The target is a cell wall hydrolase SleB domain-containing protein from Eubacteriales, possibly just one domain of it. Structures and changes in binding are all predicted here, not measured.

Target: MHLLAHVVYGEARGEDYIGKVAVAAVVLNRVKSPHFPNTIKEVIYQPGAFTCVDDGQINLKPDHEAYLAAADAILGKDPTKGCLFYMNPRTATSRWMRKRISADNATVIGNHVFVP

Starting antibody Fv: VH: QVQLVQSGAEVKKPGSSVKVSCKASGGSINYDFVSWVRQAPGQGLEWMGGIIPVVGKANYAQKFQGRVTITADESTSTAYMELSSLRSEDTAVYYCARVIIDTLGGPMDVWGKGTTVTVSS VL: QSVLTQPPSVSAAPGQKVTISCSGSSSDFRYHRFSWYQQLPGTAPKLLIYDNNKRPSGIPDRFSGSKSGTSATLGITGLQTGDEADYYCGTNDRFRLFDAVFGGGTKLTVL

This is the structural model for those sequences.
């Protein structure tokens, strides 16, 4: 059962496929990082980590493409090349996140900006 | 409870291929990471590769890249491992196993009983 | 190239305690989670410990796991002759989270 697919659907159902894979990859990259919890569930349920947890969209049934994107990330596909954070720059986000975007290592995928 | 049912033992000649099946019973493996692990007589466990059937894309251990093909049939919830250009050193028991995705470290909680492949001239 | 090193064999008498070590060759293993598998003669491996120290349902608490740095340890107390088996540690690949890496295995003899 794919909690990861639920996050992909809740966070990125409007993104193209590579953007969905990118969101899944960020979750998995956090799991690998010493600065984050080391299970998928704990990463996803960190307070304030994912809007879809806060607004209940994580409970929606994912479509097939969300499952495929989660599985592709599990198999090692990472369009972000190890990024730990992302945001939609059109929506107001924390100043901390916007400061990270000004670094030269940001990657744009679809409507999101991904940073280390 | 998911069980993994593997195809029967095979005796093969050098240079031929073998294809081993791994069918889920009592549930589906279509969304699971399914690994293939072999064990030569008196030797340890050796990871060969794995697949998530719904994606149909496989990861391979570097040692087996180019000789192993891992596929799946989503409609039958069955994974396959095909090893080509068989040599006597490929004589082993071949296992499939389900990986727990929600837990780190890739733990394999369900194993098939194994398929013995004997390569002899 | 990631390597998990286990002693080739260990032995102990019935009723005794034994530990089996699993040493990772890369500093990246410091953050990995380890599993342990028991393989009784002629059978498939069975998951004994996952997530460093958790037991699946049905595994008795005389089996325990721990991790320190890049090394994992399986502990078995109250040894029984039925514990005579090969024991493998495992974790994920350094780069791909669900690709597996196994230790070389440890043969436990109960004398």
């Amino acid at each position: 059962m794919h909690l990861l697919a639920h996050v992909v659907y809740g966070e990125a159902r409007g993104e193209d496929y590579i953007g969905k894979v990118a969101v899944a990859a960020v979750v998995l990259n956090r799991v690998k990082s010493p600065h984050f919890p080391n299970t998928i569930k704990e990463v996803i349920y960190q307070p304030g980590a994912f809007t879809c947890v806060d607004d209940g969209q994580i409970n929606l049934k994912p479509d097939h493409e969300a499952y495929l994107a989660a599985a592709d990330a599990i198999l090692g596909k990472d369009p972000t090349k190890g990024c730990l954070f992302y945001m939609n720059p059109r929506t107001a986000t924390s100043r901390w996140m916007r400061k990270r975007i000004s670094a030269d290592n940001a990657t744009v995928i679809g409507n999101h900006v991904f940073v280390p | 409870q998911v069980q993994l049912v593997q195809s029967g033992a095979e005796v093969k000649k050098p240079g031929s291929s073998v294809k081993v099946s791994c069918k889920a019973s009592g549930g589906s493996i279509n969304y699971d990471f399914v690994s293939w692990v072999r064990q030569a007589p008196g030797q340890g466990l050796e990871w060969m590769g794995g697949i998530i059937p719904v994606v149909g894309k496989a990861n391979y251990a570097q040692k087996f890249q180019g000789r192993v093909t891992i596929t799946a049939d989503e409609s039958t919830s069955t994974a396959y491992m095909e090893l080509s250009s068989l040599r006597s050193e490929d004589t082993a028991v071949y296992y499939c196993a389900r990986v727990i995705i929600d837990t780190l470290g890739g733990p394999m909680d369900v194993w098939g009983k194994g398929t013995t492949v004997t390569v002899s001239s | 190239q990631s390597v998990l090193t286990q002693p080739p064999s260990v032995s102990a008498a019935p009723g005794q305690k034994v530990t089996i070590s699993c040493s990772g060759s890369s500093s990246d293993f410091r953050y990995h989670r380890f599993s342990w598998y028991q393989q009784l003669p002629g059978t498939a491996p069975k998951l004994l410990i996952y997530d460093n120290n958790k037991r699946p349902s049905g595994i008795p608490d005389r089996f325990s796991g721990s991790k320190s740095g890049t090394s994992a340890t399986l502990g078995i107390t109250g040894l029984q002759t039925g514990d005579e088996a090969d024991y493998y540690c495992g974790t994920n690949d350094r780069f791909r989270l669900f690709d597996a890496v196994f230790g070389g295995g440890t043969k436990l003899t109960v004398l």

Numbering is sequential along each chain. Antibody residues are marked HC (heavy chain) or LC (light chain); unmarked residues are the target's.

The starting design rests largely on one target helix. HC Tyr31 and HC Phe33 (CDR-H1) meet Tyr67 and Leu75, while HC Ile52, HC Val55 and HC Asn59 (CDR-H2) cover Leu68, Ala71, Ile74 and Leu75. HC Ile101 (CDR-H3) and LC Phe98 (CDR-L3) also touch Ile74, and LC Leu97 reaches Leu28 and Lys32 on another helix. Each trial is compared with the parent, the best design so far.

## Trial 1

What happens with glycine in place of HC Phe33, arginine in place of HC Ile101 and asparagine in place of LC Phe98?

Prediction: The variant ranks far lower and cannot be placed reliably. All three original side chains lie against Ile74 or Leu75, so stripping away hydrophobic cover is a likely cause.

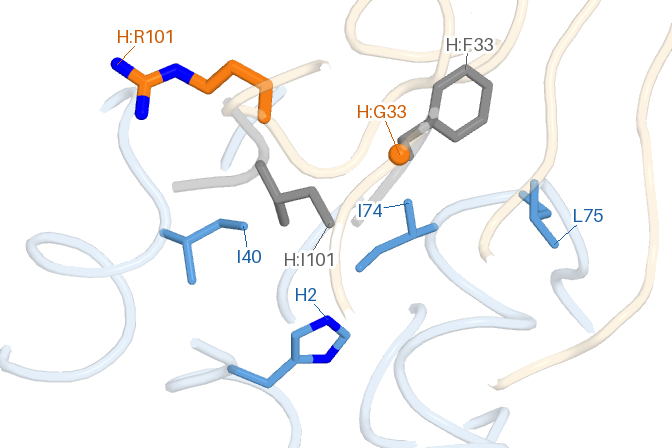
HC Arg101 and HC Gly33, overlaid on the parent's pose near Ile74 and Leu75, with old side chains gray, new ones orange and target residues blue. Only one of the repeated predictions is pictured each time, with dashes for its possible hydrogen bonds; the description keeps to bonds found in a majority of the models.

## Trial 2

How does CDR-H2 take phenylalanine in place of HC Ile51 and methionine in place of HC Ile52?

Prediction: This is a far poorer predicted binder, with no dependable pose. HC Ile51 has no regular contact, but HC Ile52 fits against Ala71, Ile74 and Leu75, where a longer, flexible methionine may sit badly.

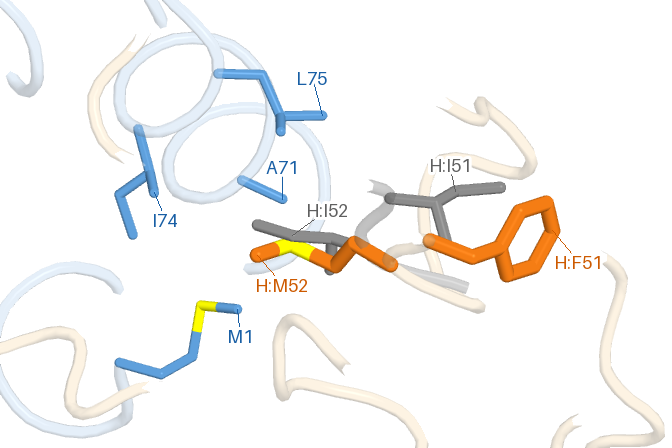
HC Met52 and HC Phe51, with Ala71, Ile74 and Leu75.

## Trial 3

What follows from serine in place of HC Tyr31, arginine in place of both HC Val54 and LC Tyr31, and lysine in place of LC Phe98?

Prediction: The rank is essentially unchanged, and the parent stays. HC Ser31 trades Tyr67 for a hydrogen bond to His2, while HC Arg54 picks up Met1 and Tyr67. The LC mutations give up packing against Pro34 and Ile74, so gains and losses may cancel.

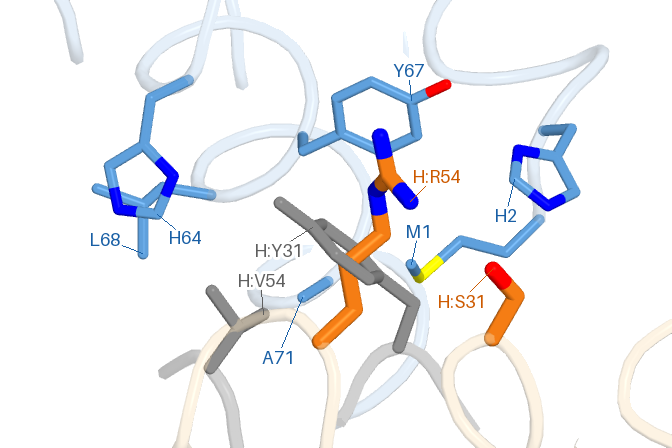
HC Ser31 and HC Arg54, with Met1, His2 and Tyr67.

## Trial 4

What about glycine in place of HC Met108 (CDR-H3), with leucine in place of LC Asn92 and proline in place of LC Leu97 (CDR-L3)?

Prediction: The modelled interaction is about as strong, and nothing is kept. Only LC Leu97 had steady contacts, with Leu28 and Lys32, and proline loses them. New hydrogen bonds from CDR-H1 to His2 and His64 may compensate.

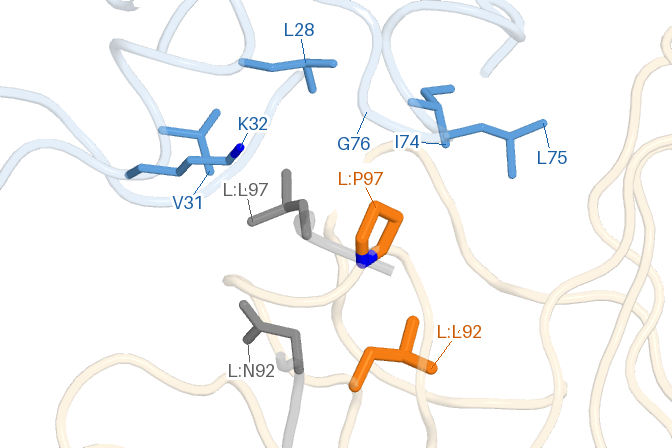
LC Pro97 and LC Leu92, with Leu28, Lys32 and Ile74.

## Trial 5

What comes of methionine in place of both HC Ile52 and HC Leu104 (CDR-H3), and isoleucine in place of both LC Phe95 and LC Arg96 (CDR-L3)?

Prediction: The design ranks lower, and its pose is uncertain. The parent's contacts with Val31, Asn38, Gly76 and the Ala71–Leu75 stretch are all at stake. HC Met52 again accompanies a decline, though never alone.

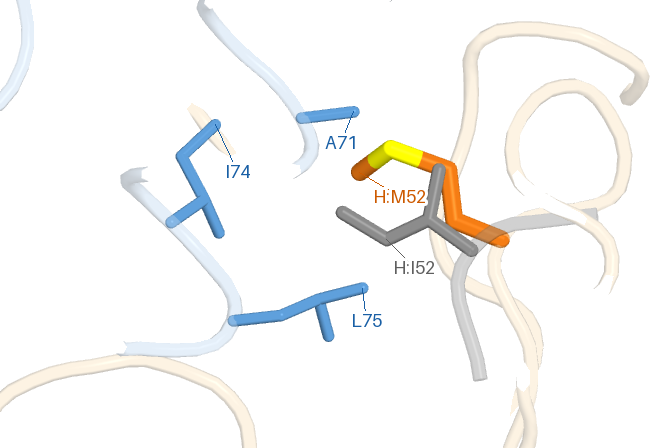
HC Met52, with Ala71, Ile74 and Leu75.

## Trial 6

How does CDR-H2 respond to asparagine in place of HC Val54 and lysine in place of HC Asn59?

Prediction: The variant is expected to be a weaker binder, and no clear pose emerges. HC Val54 only grazes the target, but the amide of HC Asn59 hydrogen-bonds to the Leu75 backbone, a link the longer lysine may not reproduce.

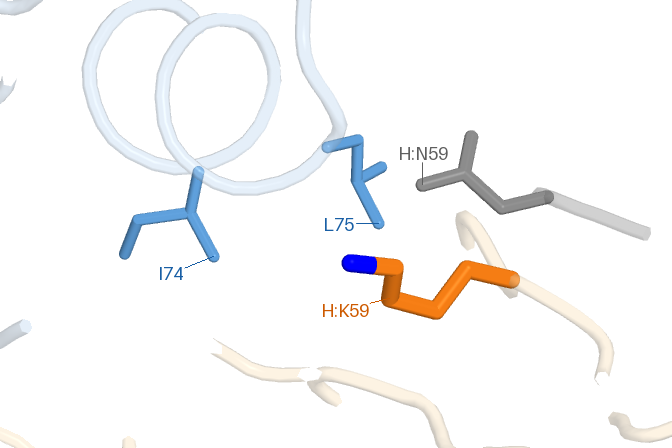
HC Lys59, with Ile74 and Leu75.

## Trial 7

What is the effect of isoleucine in place of both LC Phe34 (CDR-L1) and LC Phe98?

Prediction: The modelled interface improves, and this becomes the parent. LC position 34 has no steady contact either way, while LC position 98 switches from Ile74 to Leu75. The backbone of LC Arg94 gains a hydrogen bond to Lys32, but HC Asn59 loses its bond to Leu75. These exchanges do not clearly explain the gain.

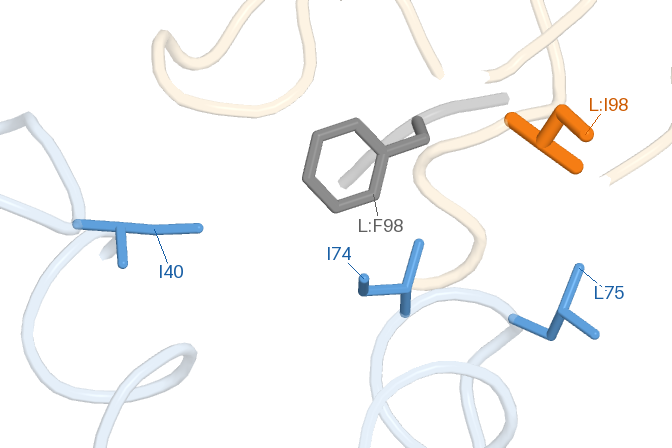
LC Ile98, with Ile74 and Leu75.

## Trial 8

What happens with glycine in place of HC Leu104, asparagine in place of HC Gly106, threonine in place of LC Phe95 and phenylalanine in place of LC Ile98?

Prediction: The design ranks far higher, and all four mutations carry forward. The pose shifts: HC Gly104 gives up Val31 and Lys32, the restored LC Phe98 spans Leu28 and Ile74, and HC Asp102 reaches Leu3. LC Thr95 brushes Lys32, and HC Asn106 makes no lasting contact. Less bulk near Lys32 may let the antibody settle differently, but no single mutation can be credited.

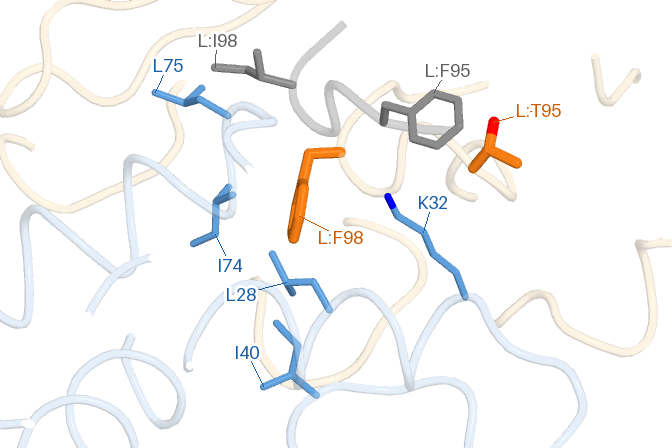
LC Phe98 and LC Thr95, with Leu28, Lys32 and Ile74.

## Trial 9

How does the design fare with phenylalanine in place of HC Tyr31, isoleucine in place of HC Val55 and asparagine in place of HC Asp102?

Prediction: The modelled interaction gets weaker. Without its hydroxyl, HC Phe31 cannot hydrogen-bond to His64. HC Ile55 adds contacts with Leu68 and Asp72, and HC Asn102 keeps the bonds to Leu3 and Lys41 while adding one to Met1. Losses elsewhere, HC Phe33 from Ile74 and LC Phe98 from Leu28, may outweigh these additions.

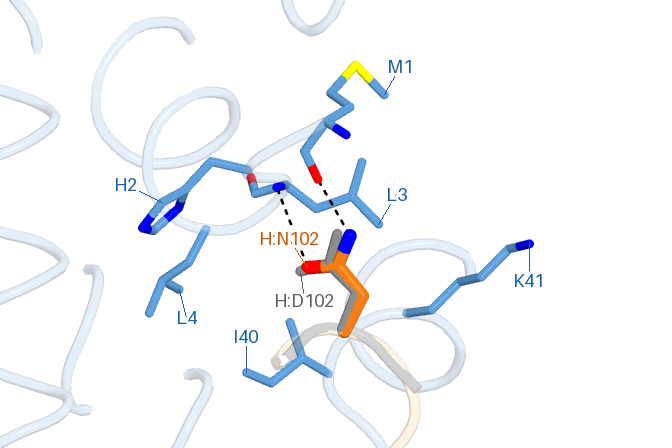
HC Asn102, with Met1, Leu3 and Lys41.

## Trial 10

What results from proline in place of HC Phe33, aspartate in place of HC Gly104, phenylalanine in place of LC Arg33 (CDR-L1) and glutamate in place of LC Phe98?

Prediction: The modelled interface deteriorates sharply. The pose moves, and neither HC Pro33 nor LC Glu98 holds the hydrophobic patch around Ile74. LC Phe33 cannot replace arginine's salt bridge to Glu42 or its hydrogen bond to Asn38. The contact of HC Asp104 with Thr39 seems small compensation.

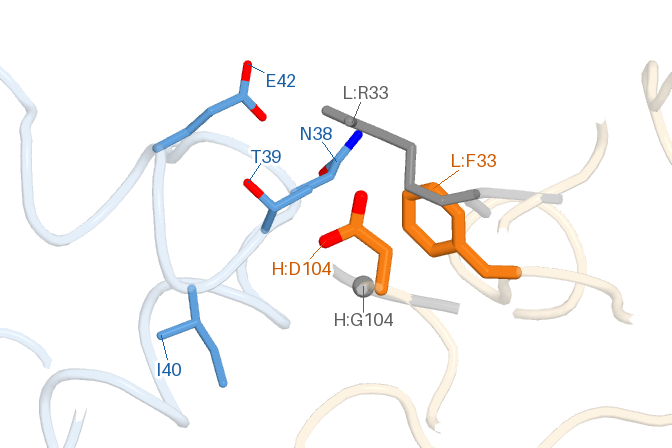
LC Phe33 and HC Asp104, with Asn38, Thr39 and Glu42.

## Trial 11

What about threonine in place of HC Ile52 and tyrosine in place of LC Phe98?

Prediction: The variant is expected to be a much weaker binder. HC Thr52 loses hold of Ala71, Ile74 and Leu75. LC Tyr98 keeps Ile74 but swaps Leu28 for Leu75, and LC Leu97 leaves Leu28 and Val31. The added hydroxyl may suit this nonpolar site poorly, though the two effects cannot be separated.

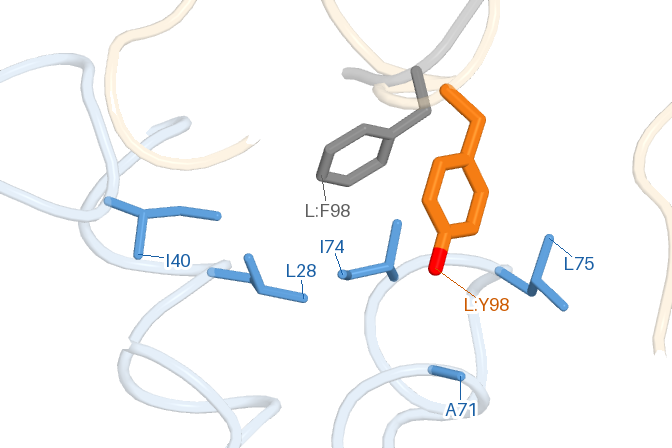
LC Tyr98, with Leu28, Ile74 and Leu75.

## Trial 12

What follows from leucine in place of HC Ile52, serine in place of HC Thr103, phenylalanine in place of LC Tyr31 and isoleucine in place of LC Phe98?

Prediction: It ranks lower. HC Leu52 and HC Ser103 keep much the same contacts, while LC Phe31 stays on Pro34 but loses a backbone hydrogen bond to Asn38. LC Ile98 moves to Leu75, and both it and LC Leu97 miss Leu28. Isoleucine here accompanied a gain in trial 7, so its value may depend on the pose.

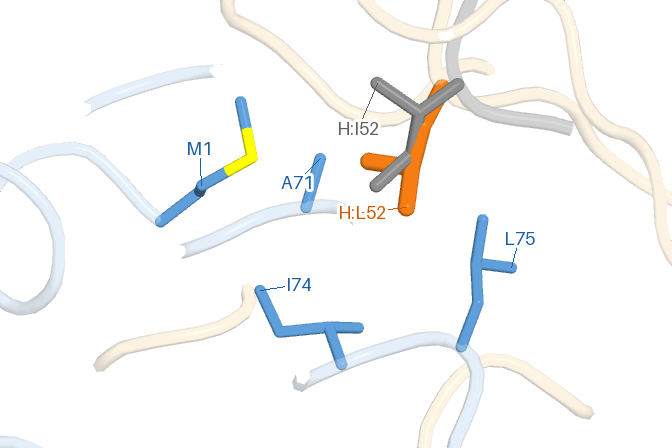
HC Leu52, with Ala71, Ile74 and Leu75.

## Trial 13

How does the design take serine in place of HC Gly105 and proline in place of LC Leu97?

Prediction: The modelled interaction gets much weaker. Proline abandons Leu28, Val31 and Lys32, and HC Asp102 loses its backbone bond to Lys41. The same proline was tolerated in trial 4, so the shifted pose may rely more on leucine. Alternatively, HC Ser105, without a steady contact itself, may strain CDR-H3.

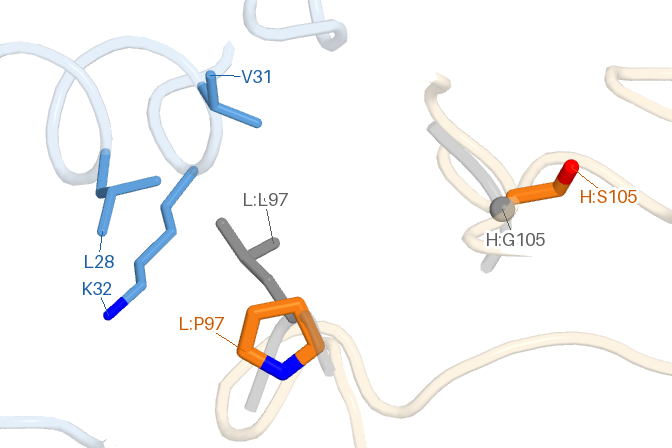
LC Pro97 and HC Ser105, with Leu28, Val31 and Lys32.

## Trial 14

What happens with serine in place of HC Asn30, threonine in place of HC Ile52 and glutamine in place of HC Val55?

Prediction: This is a better predicted binder and becomes the parent. HC Gln55 keeps Ala71, lies along Leu68 and hydrogen-bonds to Tyr17 and Asp72, plausibly because its longer arm carries an amide to these polar groups. HC Ser30 has no steady contact. HC Thr52 loses Ile74 but holds Ala71 and Leu75, unlike in trial 11, so its fit seems to depend on the accompanying mutations.

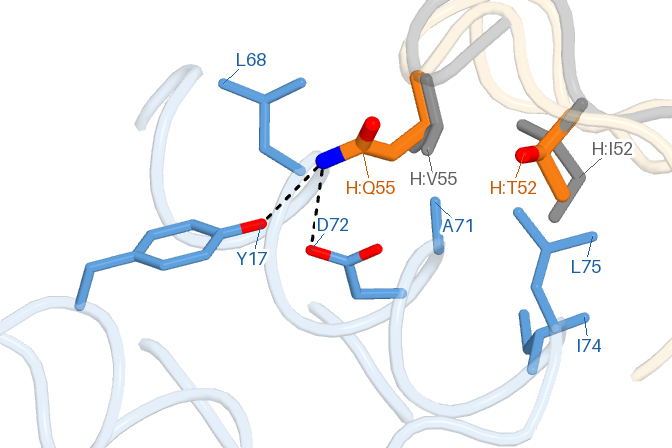
HC Gln55 and HC Thr52, with Tyr17, Ala71, Asp72 and Leu75.

## Trial 15

What comes of asparagine in place of HC Tyr31, valine in place of HC Gln55, leucine in place of HC Gly104 and phenylalanine in place of LC Thr95?

Prediction: The variant ranks far lower, with no trustworthy pose. It removes the ring against Tyr67 and the amide bonded to Tyr17 and Asp72, and returns bulk near Lys32. Any of these could contribute.

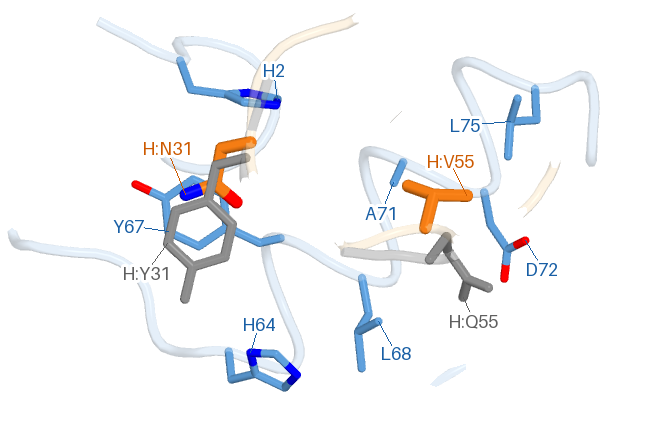
HC Val55 and HC Asn31, overlaid on the parent's pose near Tyr17, Tyr67 and Asp72.

## The resulting design

The best design comes from trial 14. It ranks far higher than the start, and its interface is confidently modelled.

Final sequence: VH: QVQLVQSGAEVKKPGSSVKVSCKASGGSISYDFVSWVRQAPGQGLEWMGGITPVQGKANYAQKFQGRVTITADESTSTAYMELSSLRSEDTAVYYCARVIIDTGGNPMDVWGKGTTVTVSS VL: QSVLTQPPSVSAAPGQKVTISCSGSSSDFRYHRISWYQQLPGTAPKLLIYDNNKRPSGIPDRFSGSKSGTSATLGITGLQTGDEADYYCGTNDRTRLFDAVFGGGTKLTVL

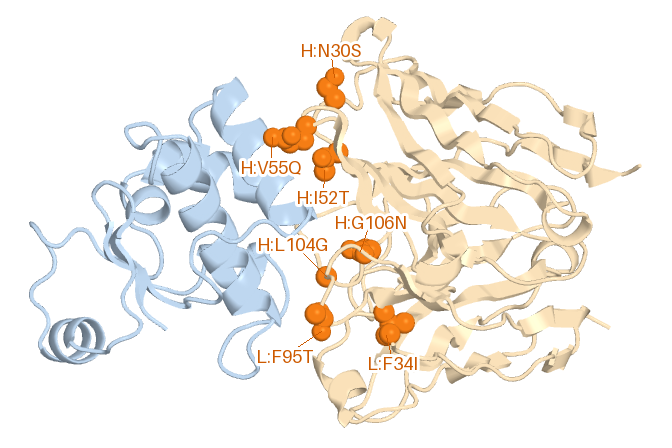
The final complex, with the target pale blue, the antibody pale orange and side chains that differ from the start as orange spheres.

## What this target wants

The predictions favor hydrophobic cover of Leu28, Ile74 and Leu75, supplied chiefly by HC Phe33, LC Leu97 and LC Phe98, with a compact residue at HC position 52 against Ala71 and HC Tyr31 against Tyr67.

Around that core, they favor well-matched polar groups: HC Gln55 for Tyr17 and Asp72, HC Lys57 for Asp72, HC Asn59 and HC Asp102 for the backbones of Leu75 and Leu3, and LC Arg33 for Asn38 and Glu42. Small residues at HC position 104 and LC position 95 accompany the best designs.

The predictions argue against stripping several hydrophobic contacts at once, methionine at HC position 52 and, in the final pose, replacing LC Leu97 or LC Phe98. Since every trial combines mutations, each preference remains an inference.